The target was a phage tail assembly protein from Comamonadaceae, or possibly one domain of it, with this sequence: MKLTLLHPIPVGKTEIASLTFREYTTAGDYLAFDRSGGVSQTIALIANLTGTDEEVIKRLHGGDYKRAKSLADKLLDQDEKDAEGPAAEGEDAGTKK

The starting binder was a helical minibinder of 91 residues: SLEREMQRMLQRLRRLLKATLAALERARAAGASSATISRLESQKARVIKGMRKHIRLSFRLDDAVDSGSGRVIARAAGAMSRHLRFLRRNF

Predicted structure:
């Protein structure tokens, strides 16, 4: 999934103009929440899902941050449905890893 | 406080997940039975389900606070409180 930023973020001599989210979560994404107190859990999740440095994610413009959070929530919703649905509906969607 | 309890339970779940993943890695390396692997995979799935709900309820509480509505905040906080009681009972 690709999020095109309304406000690209400069990184060195280039810029980040979009974030590409994985279409599934891993157990490692949930381990990112071991950073209490210093870094928002939401920022850590977005960083892991996009393969983007947390310091870059911290610089997202507010509107882009809200859009990124919404995509992360959609992924979590899909994971929840996949965990419940395969037994009940016969969907061939994979189990999250 | 609700915020402190949220953080404490999330850290407990994170520790459980880490331990479960380590146990799976060791069990697979040792050639453990399919029953043992299945039990550990079920435990992993249960912890992840609890963490996923925790994260989503945290998002809802953040959104509720942004709304400025006391009624919406109370509803989201109530849902989080019920979730925390569930976690304490089950983890």
């Amino acid at each position: 999934m690709k999020l095109t930023l309304l406000h690209p973020i400069p990184v060195g001599k280039t810029e980040i103009a979009s974030l590409t989210f994985r279409e599934y979560t891993t157990a490692g994404d949930y381990l990112a929440f071991d950073r209490s107190g210093g870094v928002s859990q939401t920022i850590a999740l977005i960083a892991n899902l996009t393969g983007t440095d947390e310091e870059v994610i911290k610089r997202l413009h507010g509107g882009d941050y809200k859009r990124a959070k919404s995509l992360a929530d959609k992924l979590l919703d899909q994971d929840e449905k996949d965990a419940e649905g395969p037994a009940a509906e016969g969907e061939d969607a994979g189990t999250k890893k | 406080s609700l915020e402190r309890e949220m953080q404490r339970m999330l850290q407990r779940l994170r520790r459980l997940l880490k331990a479960t993943l380590a146990a799976l890695e060791r069990a697979r390396a040792a050639g453990a039975s399919s029953a043992t692997i299945s039990r550990l995979e079920s435990q992993k799935a249960r912890v992840i389900k609890g963490m996923r709900k925790h994260i989503r309820l945290s998002f809802r509480l953040d959104d509720a606070v942004d709304s400025g509505s006391g009624r919406v905040i109370a509803r989201a906080a109530g849902a989080m409180s019920r979730h925390l009681r569930f976690l304490r009972r089950n983890f």

The site on the target combined a hydrophobic patch (A27, Y30, L31, F33, L76) with an acidic stretch of helix (D73, D77, D79, E80), along with the basic K69 and the loop residue D34. The binder lay against it with helices 1 and 2. All structures and binding effects described here, however reasonable they seem, were computed rather than measured.

The first mutant carried R52E and F59Q in binder helix 2 and was predicted to bind far more weakly than the start. R52 had rested against target Y30, L76, D79 and E80, and F59 against target T42, K69 and D73. No reliable pose emerged. An acid placed beside acids and the loss of an aromatic ring were both plausible causes.

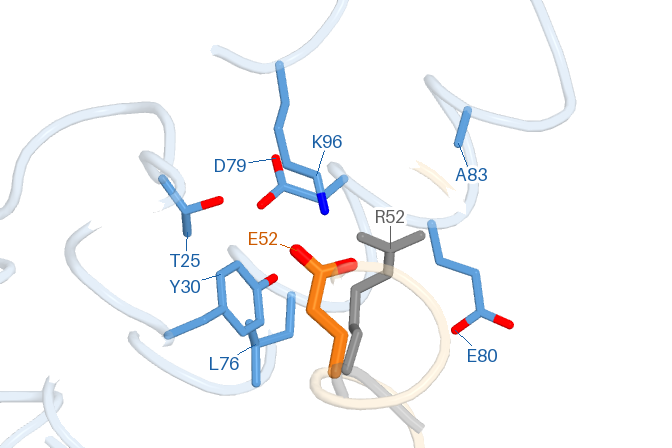
R52E overlaid on the earlier pose near target Y30, L76, D79 and E80, with the old side chain gray, the new one orange and target residues blue. Throughout, dashed lines are the polar contacts of just the one model drawn; the text follows the consensus of the predictions, so the two can differ.

R56E and F59M, also made in the starting design, were predicted to be severely damaging. Binder R56 had formed salt bridges with target D73, D77 and E80, all of which would probably repel a glutamate. The mutant could not be placed with confidence, and the methionine's share of the harm was unknown.

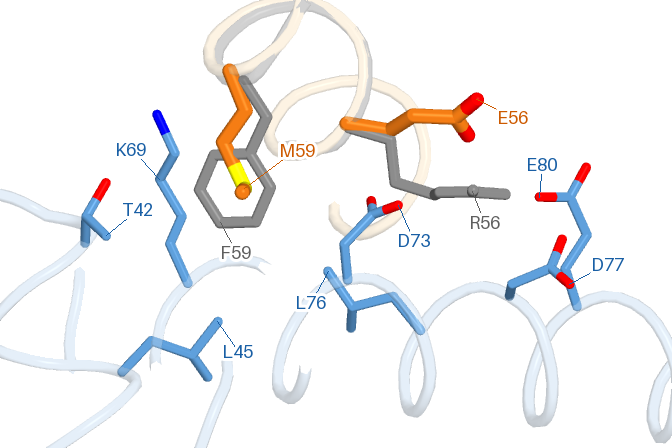
F59M and R56E overlaid on the earlier pose, near target T42, K69, D73, D77 and E80.

Pairing Q11L in helix 1 with R52F gave much weaker predicted binding. Binder Q11 had touched target D34, and R52 had reached target D79 and E80. The new binding mode was uncertain, but both edits put purely hydrophobic groups at positions that had faced carboxylates, a likely mismatch.

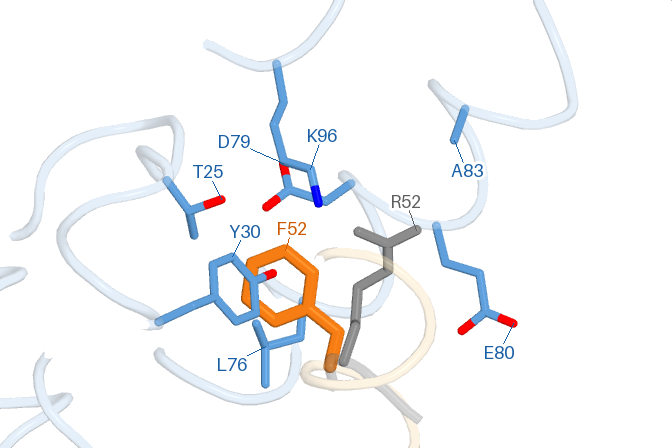
R52F overlaid on the earlier pose, beside target Y30, L76, D79 and E80.

R46F in helix 2 and G78A in helix 3 were predicted to be advantageous, and this mutant became the best design so far. Neither position held a steady contact with the target before or after. Elsewhere, binder K18 came to lie against target L31, and binder R52 gained a hydrogen bond to target Y30. Alanine favors helices more than glycine does, so a steadier fold was one possible explanation.

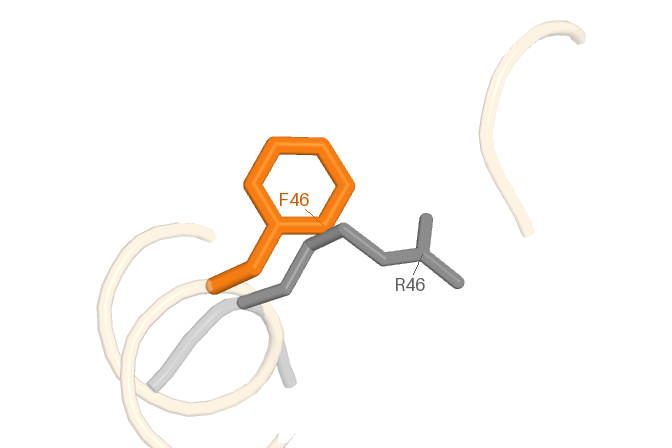
R46F, with no target residue near enough to be drawn.

With E3Y in helix 1 and S58Y in helix 2 added, the binder was predicted to bind more tightly still, and both edits were kept. Position 3 had no lasting target contact as either residue. Y58 met target F33 as the serine had, presumably offering it a broader, aromatic surface. Binder D62 also gained a salt bridge with target K69. Neither edit could be credited alone.

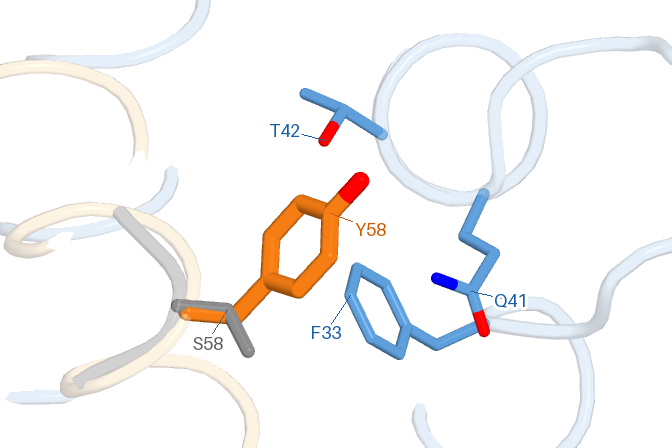
S58Y with target F33, Q41 and T42.

The next mutant added R14F and I48L to that design, a combination predicted to be highly damaging. In helix 1, R14 had made a salt bridge with target D34 and a hydrogen bond to the backbone of target L31. Phenylalanine still touched both residues but could form neither bond. In helix 2, L48 kept the isoleucine's contact with target Y30 but lost A27. Binder Y58 also left target F33, and binder Q11 lost its hydrogen bond to target D34.

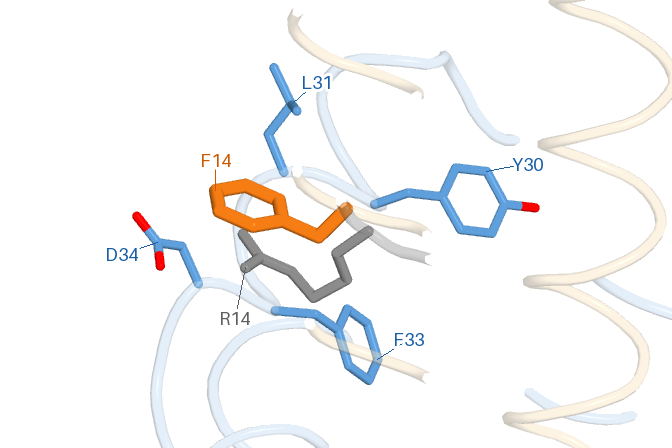
R14F with target Y30, L31, F33 and D34.

A mutant with Q11Y and I55Y was predicted to bind much more weakly than the best design so far. Y11 only grazed the target loop, giving up the glutamine's hydrogen bond to D34. In helix 2, I55 had sat among target Y30, F33 and L76, whereas the tyrosine traded L76 for Q41 and L45. The larger, more polar ring may have suited this hydrophobic spot poorly.

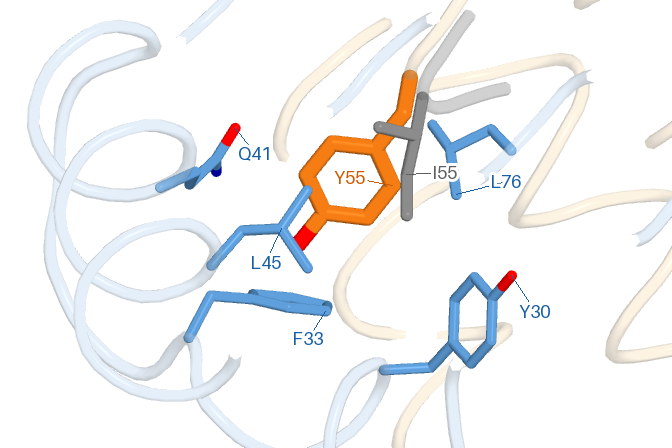
I55Y among target Y30, F33, Q41, L45 and L76.

Q11P with F59I was predicted to do heavy damage. Proline removed the hydrogen bond to target D34 and probably strained helix 1, where binder Q7 lost its hydrogen bond to target Q41 and binder R14 its salt bridge. I59 kept target K69 and D73 but no longer reached target T42 and A72, as the phenyl ring had.

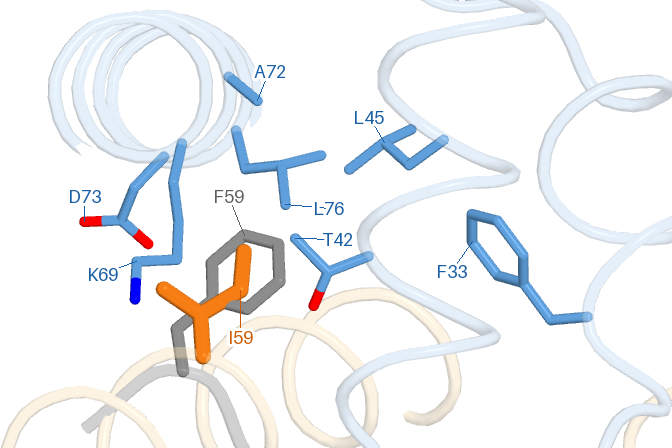
F59I with target T42, K69, A72 and D73.

L10I in helix 1 and D66E in helix 2 weakened predicted binding. Binder L10 had leaned on target F33, while the isoleucine met target D34 instead, seemingly a poorer partner for a hydrocarbon. Binder E66 preserved the aspartate's salt bridge with target K66. The hydrogen bonds from binder Q7 and Q11 disappeared, suggesting that the trouble lay along helix 1.

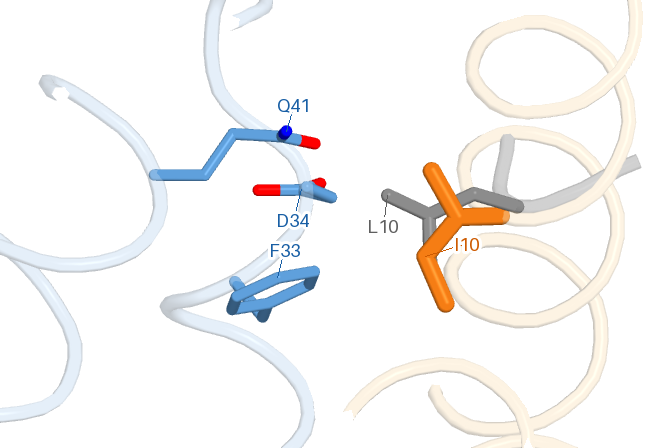
L10I beside target F33, D34 and Q41.

R56G and D63Q, both in helix 2, were predicted to be very damaging. Glycine removed the side chain that had paired with target D73, D77 and E80, and may have loosened the helix. Glutamine removed the charge that had paired with target K69. No dependable pose was found, consistent with a need for charge pairing along this helix.

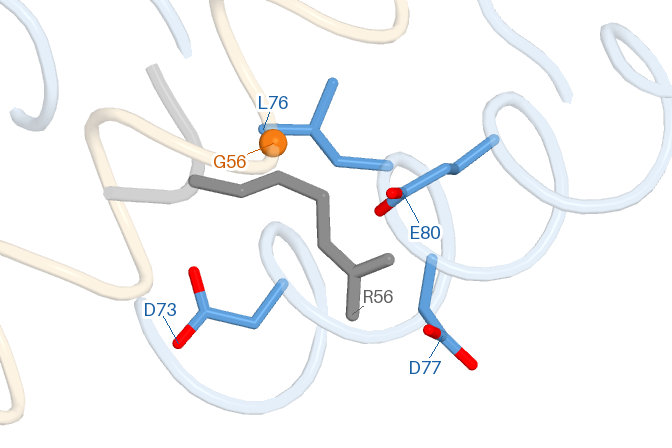
R56G with target D73, L76, D77 and E80.

Combining L10I with F59W gave a mutant predicted to bind more weakly. Tryptophan retained the phenylalanine's partners, added target F33, L45 and L76, and hydrogen-bonded to target T42. However, I10 only brushed target F33 and Q41, and binder Q11 again lost its bond to target D34. Since both L10I mutants fared worse, that edit may have been responsible, leaving the tryptophan's own effect unresolved.

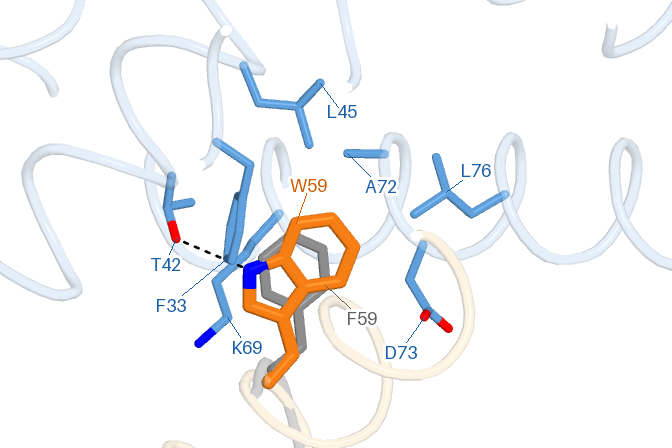
F59W among target F33, T42, L45, K69, A72, D73 and L76.

F46R, which restored the original arginine, came with V65E, and the pair was predicted to be damaging. Neither helix 2 position steadily touched the target in either form. Binder Y58 gained a hydrogen bond to the backbone of target G38, while binder Q11 lost its bond to target D34. The result fitted an indirect benefit from F46, but V65E could equally have caused it, and the contacts gave no clear explanation.

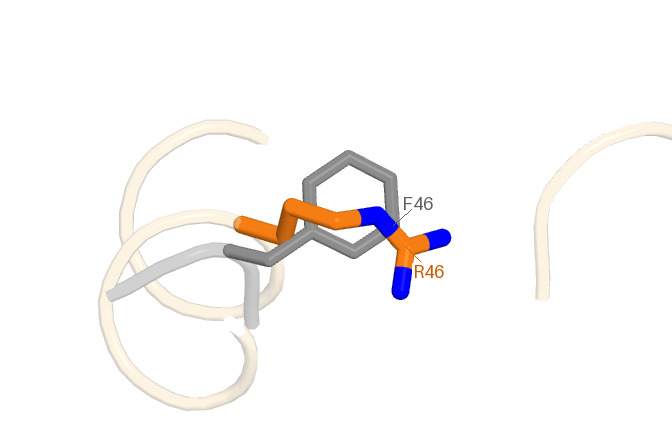
F46R, with no target residue close enough to appear.

I48L, M51S, R52K and F59M together were predicted to make binding far weaker. Binder I48, M51 and R52 had all touched target Y30, with the arginine also hydrogen-bonding to it, while F59 had covered target T42, K69, A72 and D73. No trustworthy pose remained. Lysine kept the positive charge, so altered shape and lost packing seemed the likelier causes, though no single edit could be blamed.

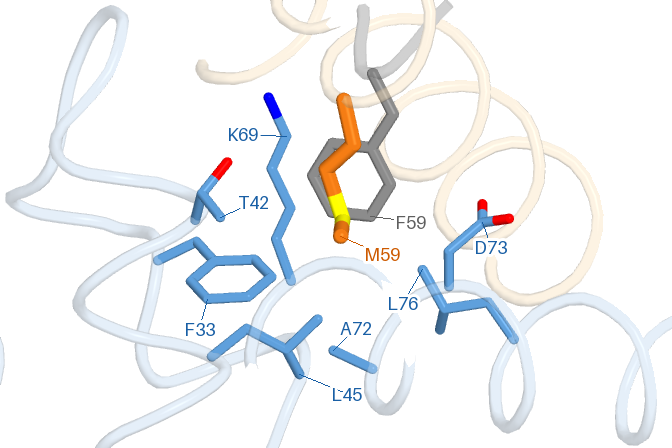
F59M with target T42, K69, A72 and D73.

For M51F with I55S, the prediction was again much weaker binding. M51 had contacted target Y30, and I55 had contacted target Y30, F33 and L76. The mutant's position on the target was uncertain. Serine probably left that hydrophobic patch poorly covered, and a rigid ring one turn away may have added crowding.

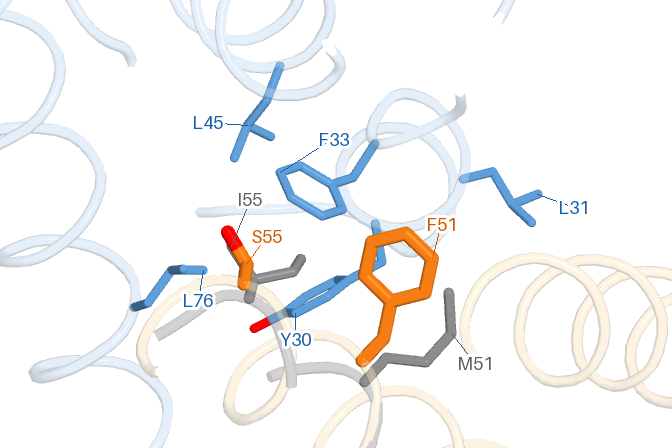
I55S and M51F overlaid on the earlier pose, near target Y30, F33 and L76.

L16K, I48M, H54F and V72A, spread over the three binder helices, were predicted to be advantageous and were carried forward. M48 touched both target A27 and Y30, as isoleucine had and leucine had not. F54 reached target F33, whereas the histidine had made no steady contact. Binder positions 16 and 72 stayed out of the interface. Binder K49 gained a salt bridge with target E80, although binder I55 lost touch with target Y30. The added aromatic contact and charge pair may have helped, but the edits were not separated.

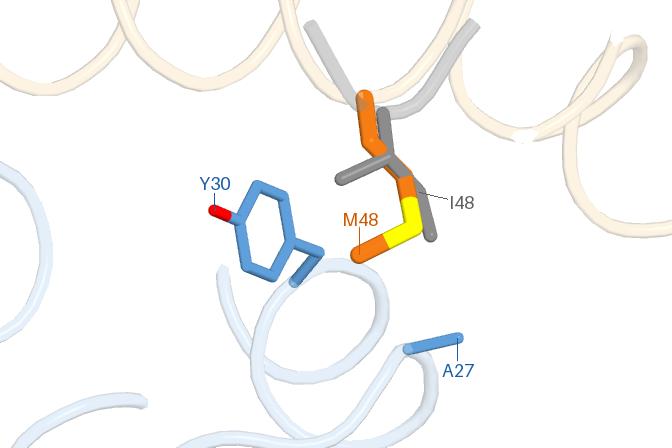
I48M with target A27 and Y30.

On this new best design so far, R14L and R56K were predicted to be strongly damaging. L14 lay against target L31, F33 and D34 but lacked the arginine's hydrogen bond and salt bridge, and a new bridge from binder K18 to target D34 apparently did not compensate. K56 kept the salt bridges to target D73 and D77, which made R14L the likelier cause. Binder Q11 and R52 also lost their hydrogen bonds, and binder F54 parted from target F33.

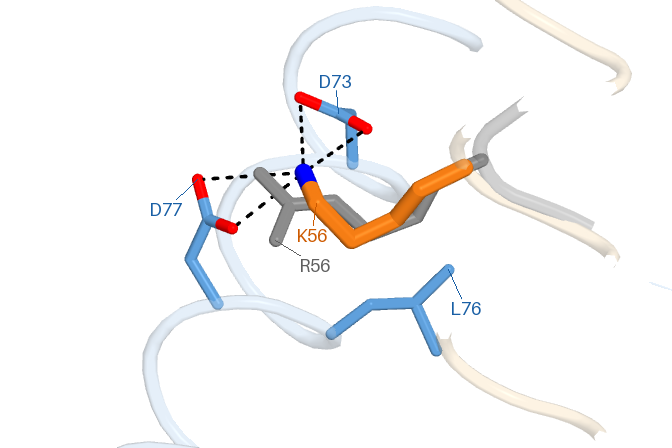
R56K with target D73, L76 and D77.

The best design overall carried E3Y, L16K, R46F, I48M, H54F, S58Y, V72A and G78A. It had a confidently modelled interface and was predicted to bind far more tightly than the start. Its sequence was: SLYREMQRMLQRLRRKLKATLAALERARAAGASSATISRLESQKAFVMKGMRKFIRLYFRLDDAVDSGSGRAIARAAAAMSRHLRFLRRNF

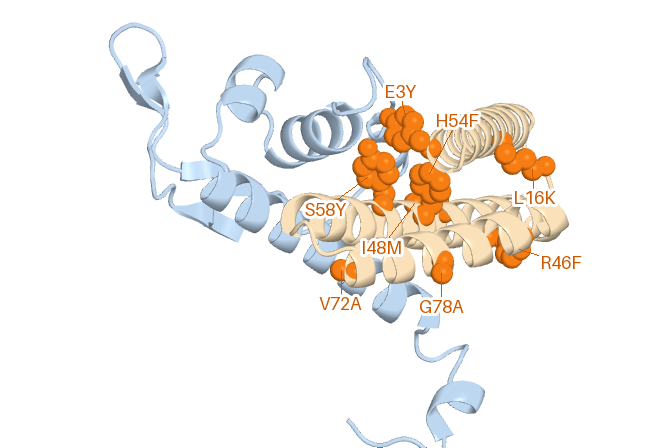
The whole final complex, with the target pale blue, the binder pale orange and the side chains that differ from the start as orange spheres.

The predictions favored a binder with a hydrophobic center flanked by complementary charges. In the center, binder M48 and M51 covered target Y30, I55 spanned target F33 and L76, and L10, F54 and Y58 gathered around target F33. The ring of binder F59 lay against target T42, K69, A72 and D73. Around these, basic K49, R52 and R56 faced the target's acidic helix, while acidic D62 and D63 paired with target K69. On helix 1, the favored residues were arginine at 14, bonding to target D34 and the L31 backbone, and glutamines at 7 and 11, bonding to target Q41 and D34 respectively.

Because edits always came in groups, the preferences at single positions remained inferences. The predictions argued against removing or reversing the positive charge at binder 52 or 56, putting hydrophobic residues or proline in place of Q11, making 14 hydrophobic, and using isoleucine at 10 or leucine at 48. They also disfavored a small polar or bulky aromatic residue at 55 and loss of the ring at 59. Every predicted gain kept the charged contacts, I55 and F59, and came from edits at the margins of that core or away from the interface.